# Fitting a minibinder to an Hpt domain

How does a small helical protein grip a surface that mixes greasy side chains, bare glycine backbone and positive charges? That is the problem posed by this site on an Hpt domain-containing protein from Litoreibacter albidus.

Target sequence: MTQTSAVQIGLERIKLRFLSQLDDKLDLLELQLDQLLIPQKRANAMRAIQAEAHKISGTAPVIGLPELGSVAATVDTAIAGLSASAMTESVTRRLQAQVELLLETGALAVQGMSPDQ

Starting binder, 93 residues: MTKEDKVEIAKELLKGFAENAEKYEKNGLESFADAFLLVLDLFVEAFDDELAKELRKILREFFRNFFKENKGDKIDFEELRKELEKIFEKFLQ

Backbone model:
Amino acid sequence: MTQTSAVQIGLERIKLRFLSQLDDKLDLLELQLDQLLIPQKRANAMRAIQAEAHKISGTAPVIGLPELGSVAATVDTAIAGLSASAMTESVTRRLQAQVELLLETGALAVQGMSPDQ
Amino acid sequence: MTKEDKVEIAKELLKGFAENAEKYEKNGLESFADAFLLVLDLFVEAFDDELAKELRKILREFFRNFFKENKGDKIDFEELRKELEKIFEKFLQ
Repeated sequence: MTQTSAVQIGLERIKLRFLSQLDDKLDLLELQLDQLLIPQKRANAMRAIQAEAHKISGTAPVIGLPELGSVAATVDTAIAGLSASAMTESVTRRLQAQVELLLETGALAVQGMSPDQ
Repeated sequence: MTKEDKVEIAKELLKGFAENAEKYEKNGLESFADAFLLVLDLFVEAFDDELAKELRKILREFFRNFFKENKGDKIDFEELRKELEKIFEKFLQ
């Protein structure tokens, strides 16, 4: 009974559970990204994106997804410093780019394409 | 998968938090508690068994008390590790 086989299988199972849940949430995040373009929906979209980014930033590093956690933390921090009423076109585009990177990073993790360390 | 294996998995998850301690210390004790409880939820969901649920209940109550006693302070991860080892030993008998 080695720690490598049983514990590693268990940790991988937890990671796969996270990725399965993340896959469902990526579709929701993409919808919220589109809502950022609609002034009446922007505030709710920002809060929804931030809530998910916050959870990912706290959990992903612990389960072996540090790049995903880092990208999520950038989104969380960016939104924490903003209000929907202060969103210029340049600020909105920058936030969109950060959320798009989060979506891309999440999609690659779901596909199982992670760099070796 | 044995009870001992599940405890070792929980210990490895906690070790991951300790290795990221600087991040959680900057964001405060509440940020650590939220992140850890989410990871425990994944643990329970991944195994879907009563032992994992029981361990989660014990750890949730421990963290509630630990964070209450240490609100506003930096997290002493060595003290946290020692307290958690006591909990794991009791859980295993």

All structures here are computed, and every outcome comes from assessing a predicted interface, not from measurement. Each round makes one or more substitutions in the parent, the best binder so far, which stays in place unless a variant beats it.

## Round 1: F17Y

Binder Phe17, in helix 1, rests against target Val62. Would discarding F17Y mean missing a better binder?

No, it is predicted to bind about the same. Tyrosine keeps the Val62 contact, so the shared aromatic ring probably does the work, with the hydroxyl adding little.

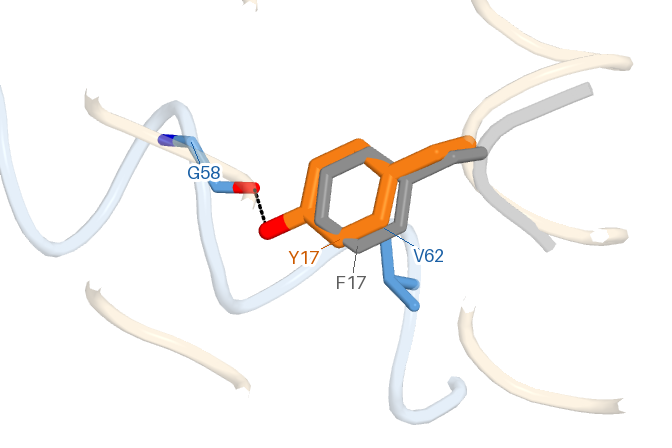
F17Y near target Gly58 and Val62, with the old side chain gray, the new one orange and target residues blue. Only one of the repeated predictions is pictured each time, with dashes for its possible hydrogen bonds; a bond that most other predictions lack is treated as absent in the text.

## Round 2: E45N

Binder Glu45, in helix 2, forms a salt bridge with target Arg17 and a hydrogen bond with target Gln21. If E45N were made, would binding suffer?

No, predicted binding holds steady. Asparagine loses both polar links but still lies against Arg17. Those links may be worth little because water competes for the same groups.

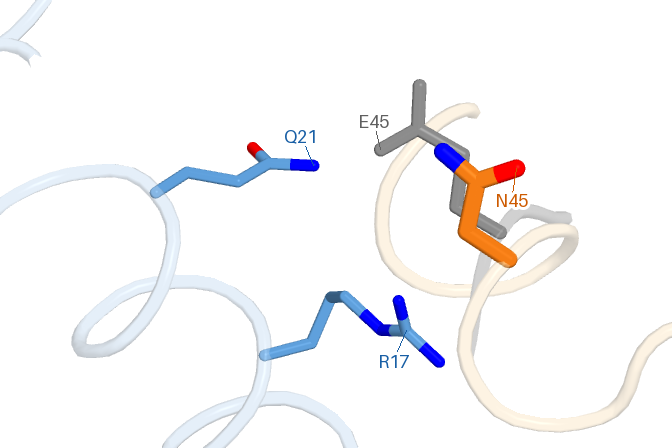
E45N with target Arg17 and Gln21.

## Round 3: I9K

Binder Ile9, in helix 1, nestles against target Val7, Gly10 and Leu11. How does I9K look for binding?

Very poor: predicted binding deteriorates sharply. The model cannot place this variant on the target with confidence, so its contacts are unknown. Burying a charge in that nonpolar patch is probably costly.

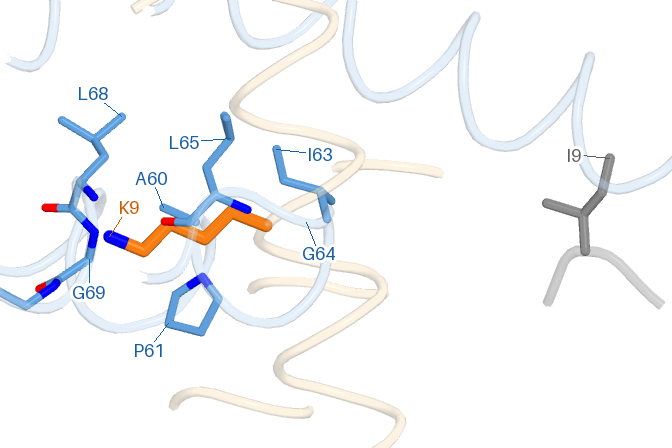
I9K laid onto the parent's pose, with target residues including Pro61, Ile63 and Leu65.

## Round 4: N20W/L42T

Binder Asn20 in helix 1 grazes target Pro61, while Leu42 in helix 2 presses against target Arg17 and Phe18. Is N20W/L42T worse at binding than the parent?

Yes, it is predicted to be worse. Tryptophan gains contact with target Ser57 and Pro61, but the shorter, more polar threonine only brushes target Ile14 and Thr59. Losing leucine's packing is a plausible cause, though neither substitution is tested alone.

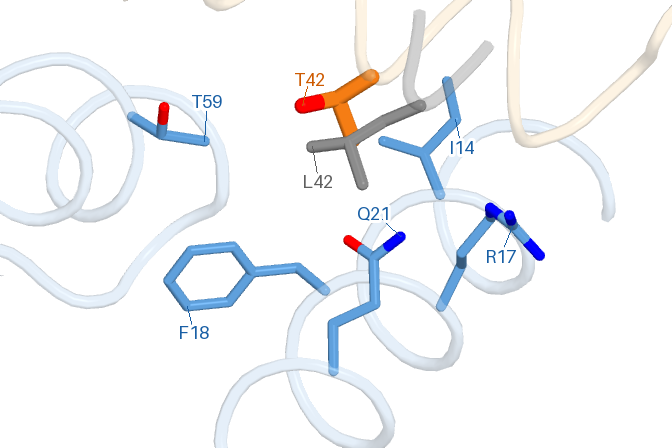
L42T with target Ile14, Arg17, Phe18, Gln21 and Thr59.

## Round 5: L38A/F47E

In binder helix 2, Leu38 touches target Lys55 and Thr59, and Phe47 covers target Gly10, Arg13 and Ile14. Would dropping L38A/F47E mean overlooking a better binder?

No, predicted binding is about the same. Alanine scarcely reaches Thr59, while glutamate forms a salt bridge with Arg13. That pairing may offset the lost packing, or neither large side chain may matter much.

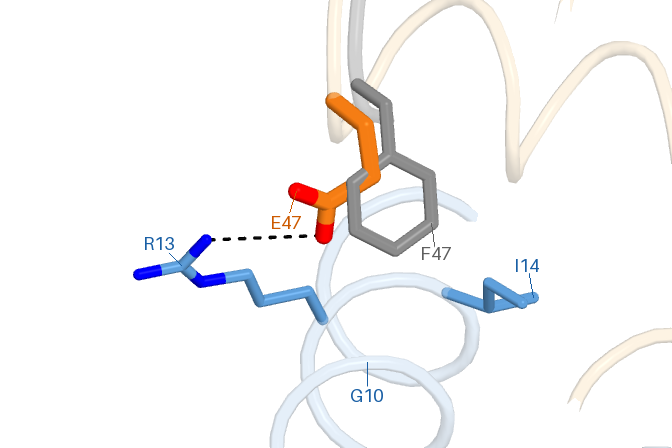
F47E with target Gly10, Arg13 and Ile14.

## Round 6: K71E/D73G

Binder Lys71 and Asp73 sit in a loop and make no lasting contact with the target. Would binding suffer with K71E/D73G?

No, predicted binding actually improves, and this variant becomes the parent. Neither new residue engages the target, so contacts do not explain the gain. An effect on loop shape or overall charge is possible.

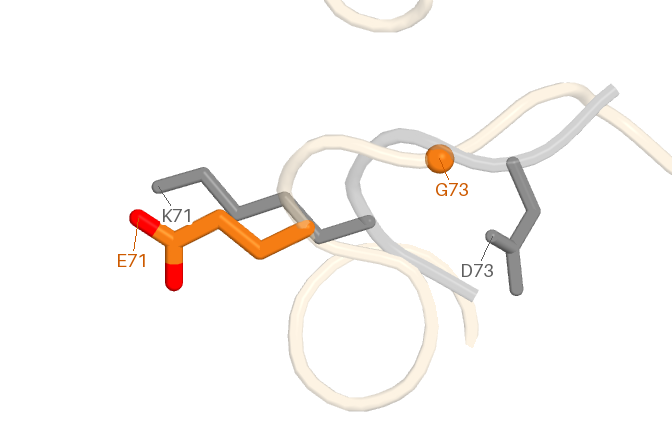
K71E/D73G, with no target residue close enough to be drawn.

## Round 7: K23H

Binder Lys23, in helix 1, hydrogen bonds to the backbone of target Ser57. How does K23H look for binding?

Promising: predicted binding improves, and K23H is carried forward. Histidine packs against Ser57 in place of the hydrogen bond. A compact ring probably settles on this surface more readily than a long, flexible, charged chain.

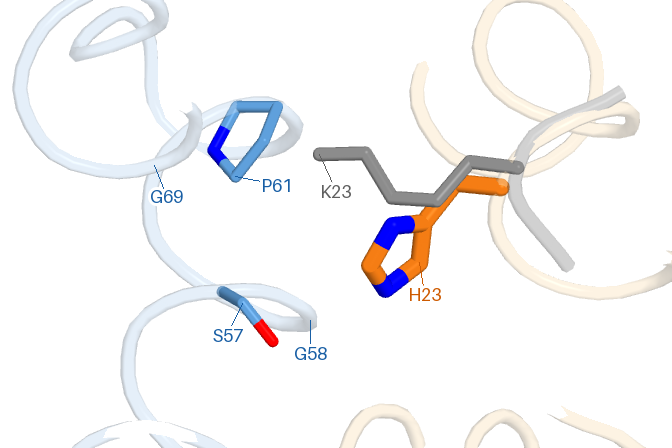
K23H with target Ser57, Gly58, Pro61 and Gly69.

## Round 8: N27M/S31G

Binder Asn27 in helix 1 has no steady partner on the target, and Ser31 in helix 2 just grazes target His54. Is N27M/S31G a worse binder than the parent?

No, it is predicted to be better, and both substitutions are kept. Methionine lies over target Gly58, while the new glycine still only brushes His54. Binder Asn20 gains a hydrogen bond to the backbone of target Pro61, although His23 loses its packing against target Ser57. Covering Gly58 may help, as may a small shift in seating, but the credit belongs to the pair.

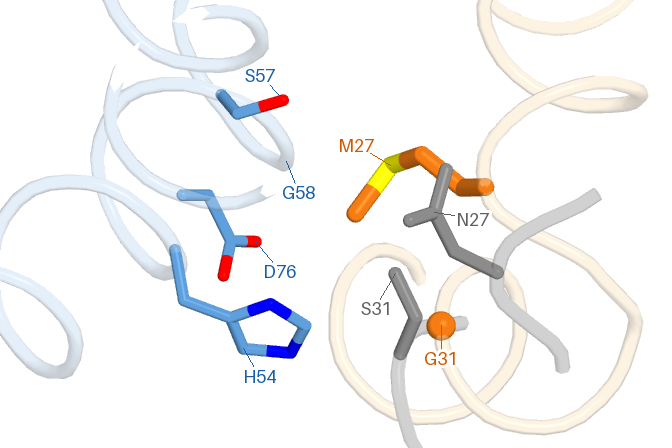
N27M/S31G with target His54, Ser57, Gly58 and Asp76.

## Round 9: Y24M/D34L

Binder Tyr24 in helix 1 hydrogen bonds to the backbone of target Gly58 and packs against Gly58, Pro61 and Val62. Binder Asp34 in helix 2 hydrogen bonds to target His54. Would setting Y24M/D34L aside mean missing a better binder?

No, predicted binding declines. Methionine retains only the packing on Gly58, and leucine leans on target Lys55. Neither side chain can replace the lost hydrogen bonds, and either substitution could be responsible.

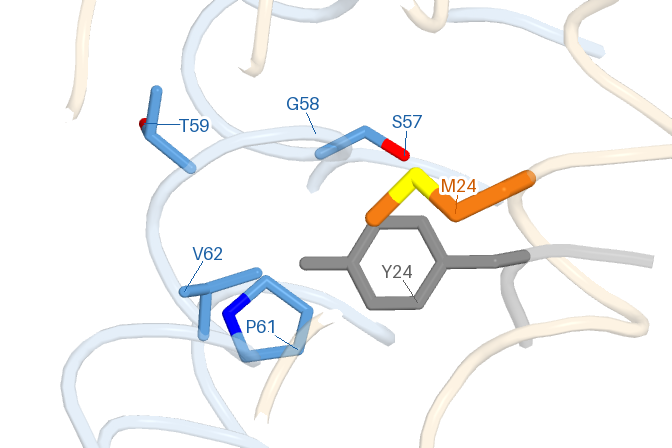
Y24M with target Ser57, Gly58, Thr59, Pro61 and Val62.

## Round 10: I9W

In the current parent, binder Ile9 touches target Val7 and Gly10. If I9W were made, would binding suffer?

Yes, predicted binding suffers badly. Tryptophan reaches further, adding target Leu11 and Ile14, but binder Leu13 and Ala46 lose their hold on Ile14. The bulky ring probably crowds its neighbours, so touching more residues need not mean fitting better.

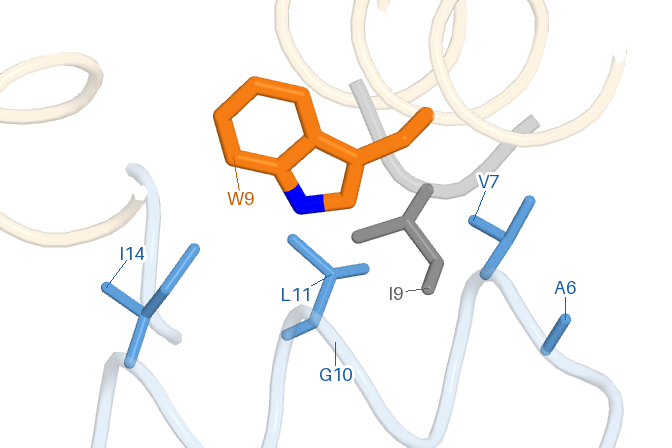
I9W with target Ala6, Val7, Gly10, Leu11 and Ile14.

## Round 11: I9Y/F43Y

Binder Ile9 sits against target Val7 and Gly10, and Phe43 in helix 2 only skims target Ile14. How does I9Y/F43Y look for binding?

Very poor, with a steep predicted decline. Tyr9 spreads onto target Leu11 and Ile14, and Tyr43 also packs against Ile14. The resemblance to I9W points to excess bulk at position 9, though F43Y may contribute.

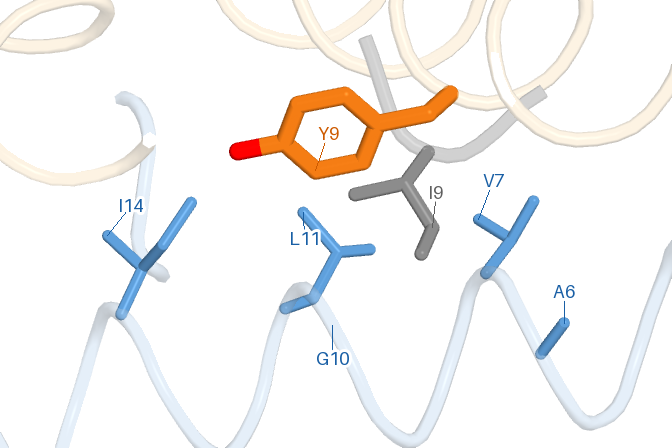
I9Y with target Ala6, Val7, Gly10, Leu11 and Ile14.

## Round 12: K6Y/F62A

Binder Lys6 in helix 1 and Phe62 in helix 3 have no persistent target contacts. Is K6Y/F62A worse at binding than the parent?

No, it is predicted to bind better and becomes the new parent. Neither replacement engages the target. Binder Met1 regains contact with target Ala6, and binder His23 with target Ser57, while binder Glu12 leaves target Val7. The helices may have shifted slightly, but the contacts offer no clear explanation.

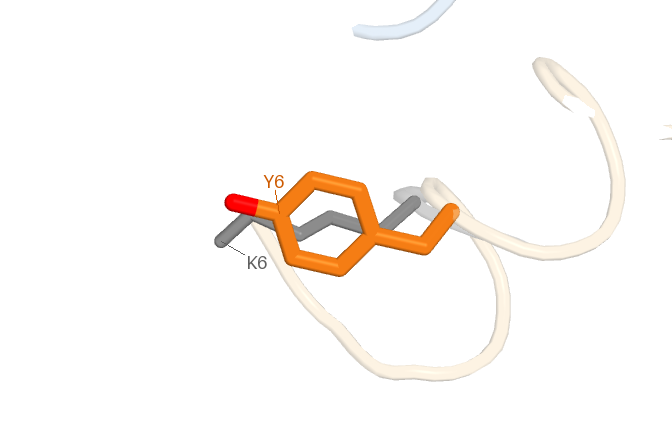
K6Y, with no target residue near enough to be drawn.

## Round 13: Y24I/M27F

Binder Tyr24 spans target Gly58, Pro61 and Val62, and binder Met27 also covers Gly58. Would leaving out Y24I/M27F mean missing a better binder?

No, predicted binding falls sharply. Isoleucine hardly reaches Val62, and phenylalanine lies against target Ser57, Ala73 and Asp76 instead. Binder His23 also loses a hydrogen bond to Ser57. Both positions have left Gly58, which probably explains much of the loss.

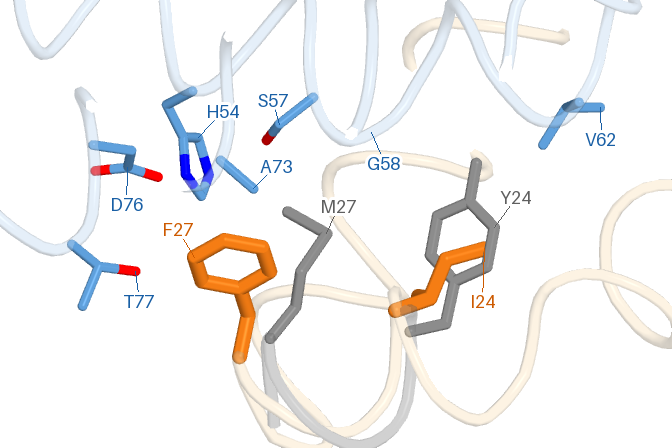
Y24I/M27F with target residues including Ser57, Gly58, Val62, Ala73 and Asp76.

## Round 14: L38F/F47H

Binder Leu38 leans on target Lys55, and binder Phe47 on target Gly10, Arg13 and Ile14. Would L38F/F47H weaken binding?

No, binding is expected to hold steady. Phe38 adds target His54, while His47 keeps the old packing and hydrogen bonds to the backbone of Gly10. As in round 5, these positions seem tolerant.

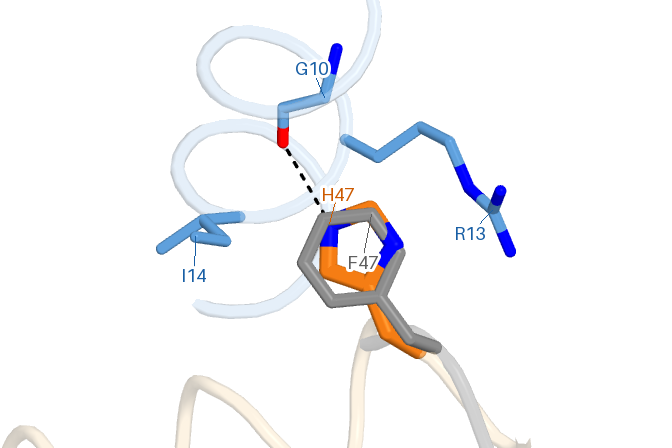
F47H with target Gly10, Arg13 and Ile14.

## Round 15: F17V/L42Q

Binder Phe17 touches target Val62, and binder Leu42 now sits against target Ile14, Arg17 and Phe18. How does F17V/L42Q look for binding?

Very poor: predicted binding drops steeply. Valine still reaches Val62, but glutamine trades leucine's packing for a hydrogen bond to target Gln21. That seems a poor exchange on a largely nonpolar patch, although shrinking binder Phe17 may also cost something.

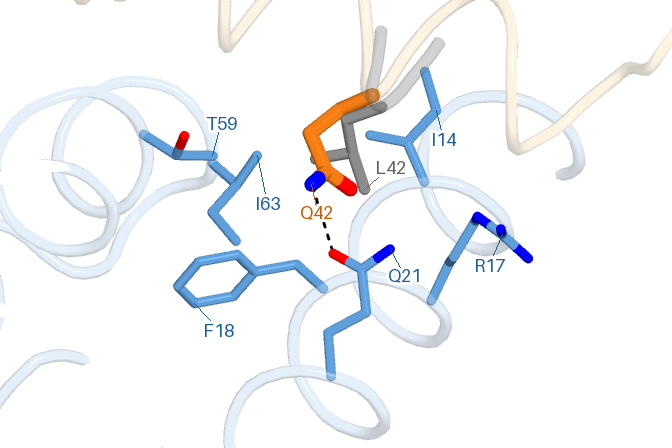
L42Q with target residues including Ile14, Arg17, Phe18 and Gln21.

## Round 16: L42F/F47V

Binder Leu42 contacts target Ile14, Arg17 and Phe18, while binder Phe47 covers target Gly10, Arg13 and Ile14. Is L42F/F47V worse at binding than the parent?

Yes, the prediction is worse. Phe42 keeps Arg17 and Phe18 but leaves Ile14 for target Gln21 and Thr59, and Val47 only grazes Arg13. Position 42 may need leucine's shape as well as its greasiness, though the short valine could share the blame.

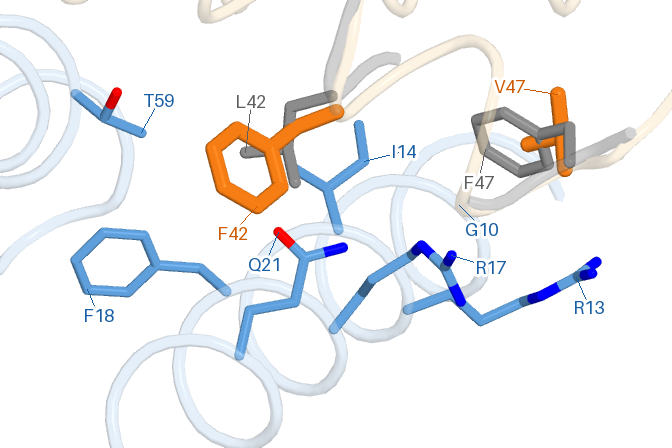
L42F/F47V with target residues including Arg13, Ile14, Arg17, Phe18 and Gln21.

## Round 17: H23F/F47L

Binder His23 now hydrogen bonds to target Ser57 and packs against Ser57, Pro61 and Gly69. Binder Phe47 lies over target Gly10, Arg13 and Ile14. Would passing over H23F/F47L mean missing a better binder?

No, it is predicted to bind about the same. Phe23 gives up the hydrogen bonding but keeps the packing and adds target Ala73, while Leu47 preserves the old contacts. A flat ring may be what matters most at position 23.

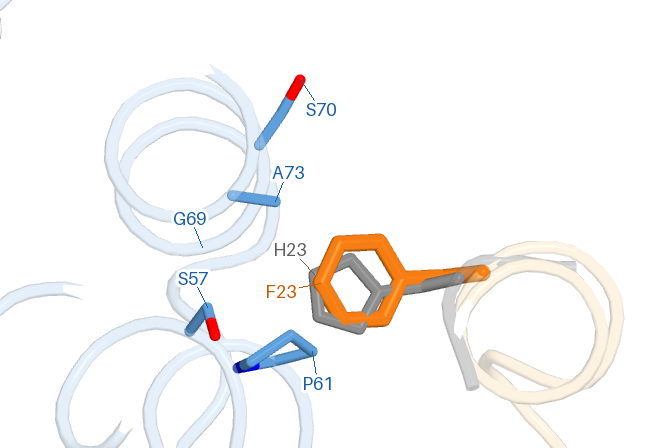
H23F with target Ser57, Pro61, Gly69, Ser70 and Ala73.

## Round 18: Y24R/E45K

Binder Tyr24 holds target Gly58, Pro61 and Val62, while binder Glu45 lies against target Arg17 and hydrogen bonds to target Gln21. If Y24R/E45K were made, would binding suffer?

Yes, predicted binding suffers severely. Arg24 finds no steady contact, and binder Asn20 and His23 also lose hydrogen bonds to the target. Lys45 still lies against Arg17, bringing like charges together. Since E45N is tolerated, losing tyrosine is the likelier cause, though repulsion may add to it.

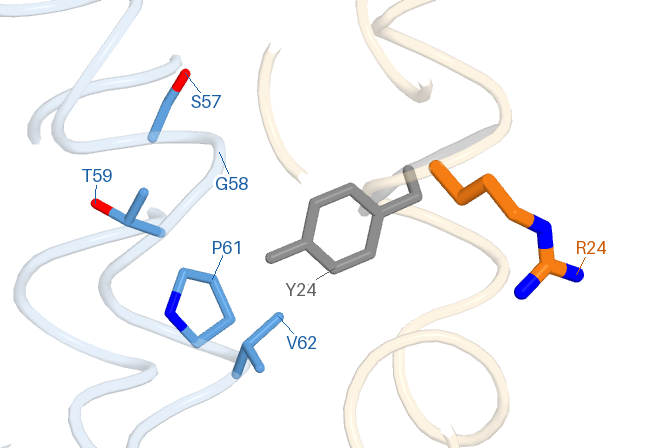
Y24R with target Ser57, Gly58, Thr59, Pro61 and Val62.

## What this target wants

The best design is the round 12 variant, carrying K6Y/K23H/N27M/S31G/F62A/K71E/D73G. It is predicted to bind far better than the starting design, with a confidently modelled interface.

Final sequence: MTKEDYVEIAKELLKGFAENAEHYEKMGLEGFADAFLLVLDLFVEAFDDELAKELRKILREAFRNFFKENEGGKIDFEELRKELEKIFEKFLQ

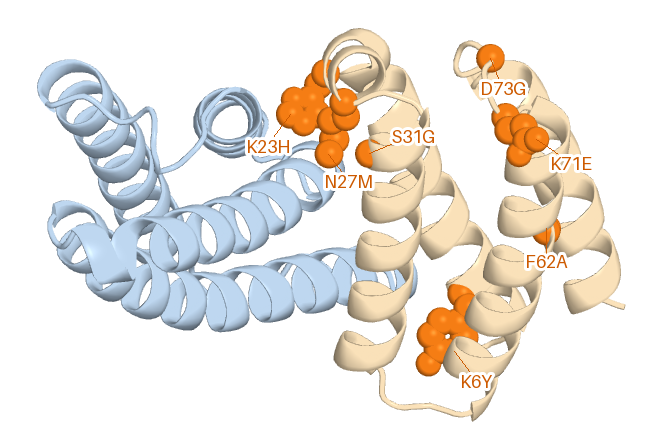
The final complex, with the target pale blue, the binder pale orange and side chains that differ from the start shown as orange spheres.

The predictions favor a moderately sized aliphatic side chain at binder position 9, with isoleucine the best tried against target Val7 and Gly10. They also favor binder Tyr24, whose ring covers target Gly58, Pro61 and Val62 while it hydrogen bonds to the Gly58 backbone, and binder Leu42 against target Ile14, Arg17 and Phe18. Every variant altering these positions fares worse, although positions 24 and 42 are only changed alongside others.

Around this core, the predictions favor a ring at binder position 23 beside target Ser57, and are consistent with methionine at 27 over target Gly58 and an aromatic residue at 17 against target Val62. Binder positions 38, 45 and 47 accept more variety, and some gains come indirectly from outside the interface.

The predictions argue against charge or large rings at position 9, against replacing Tyr24, and against polar or bulkier residues at 42. On this surface, an extra contact or hydrogen bond does not appear to make up for a disturbed fit.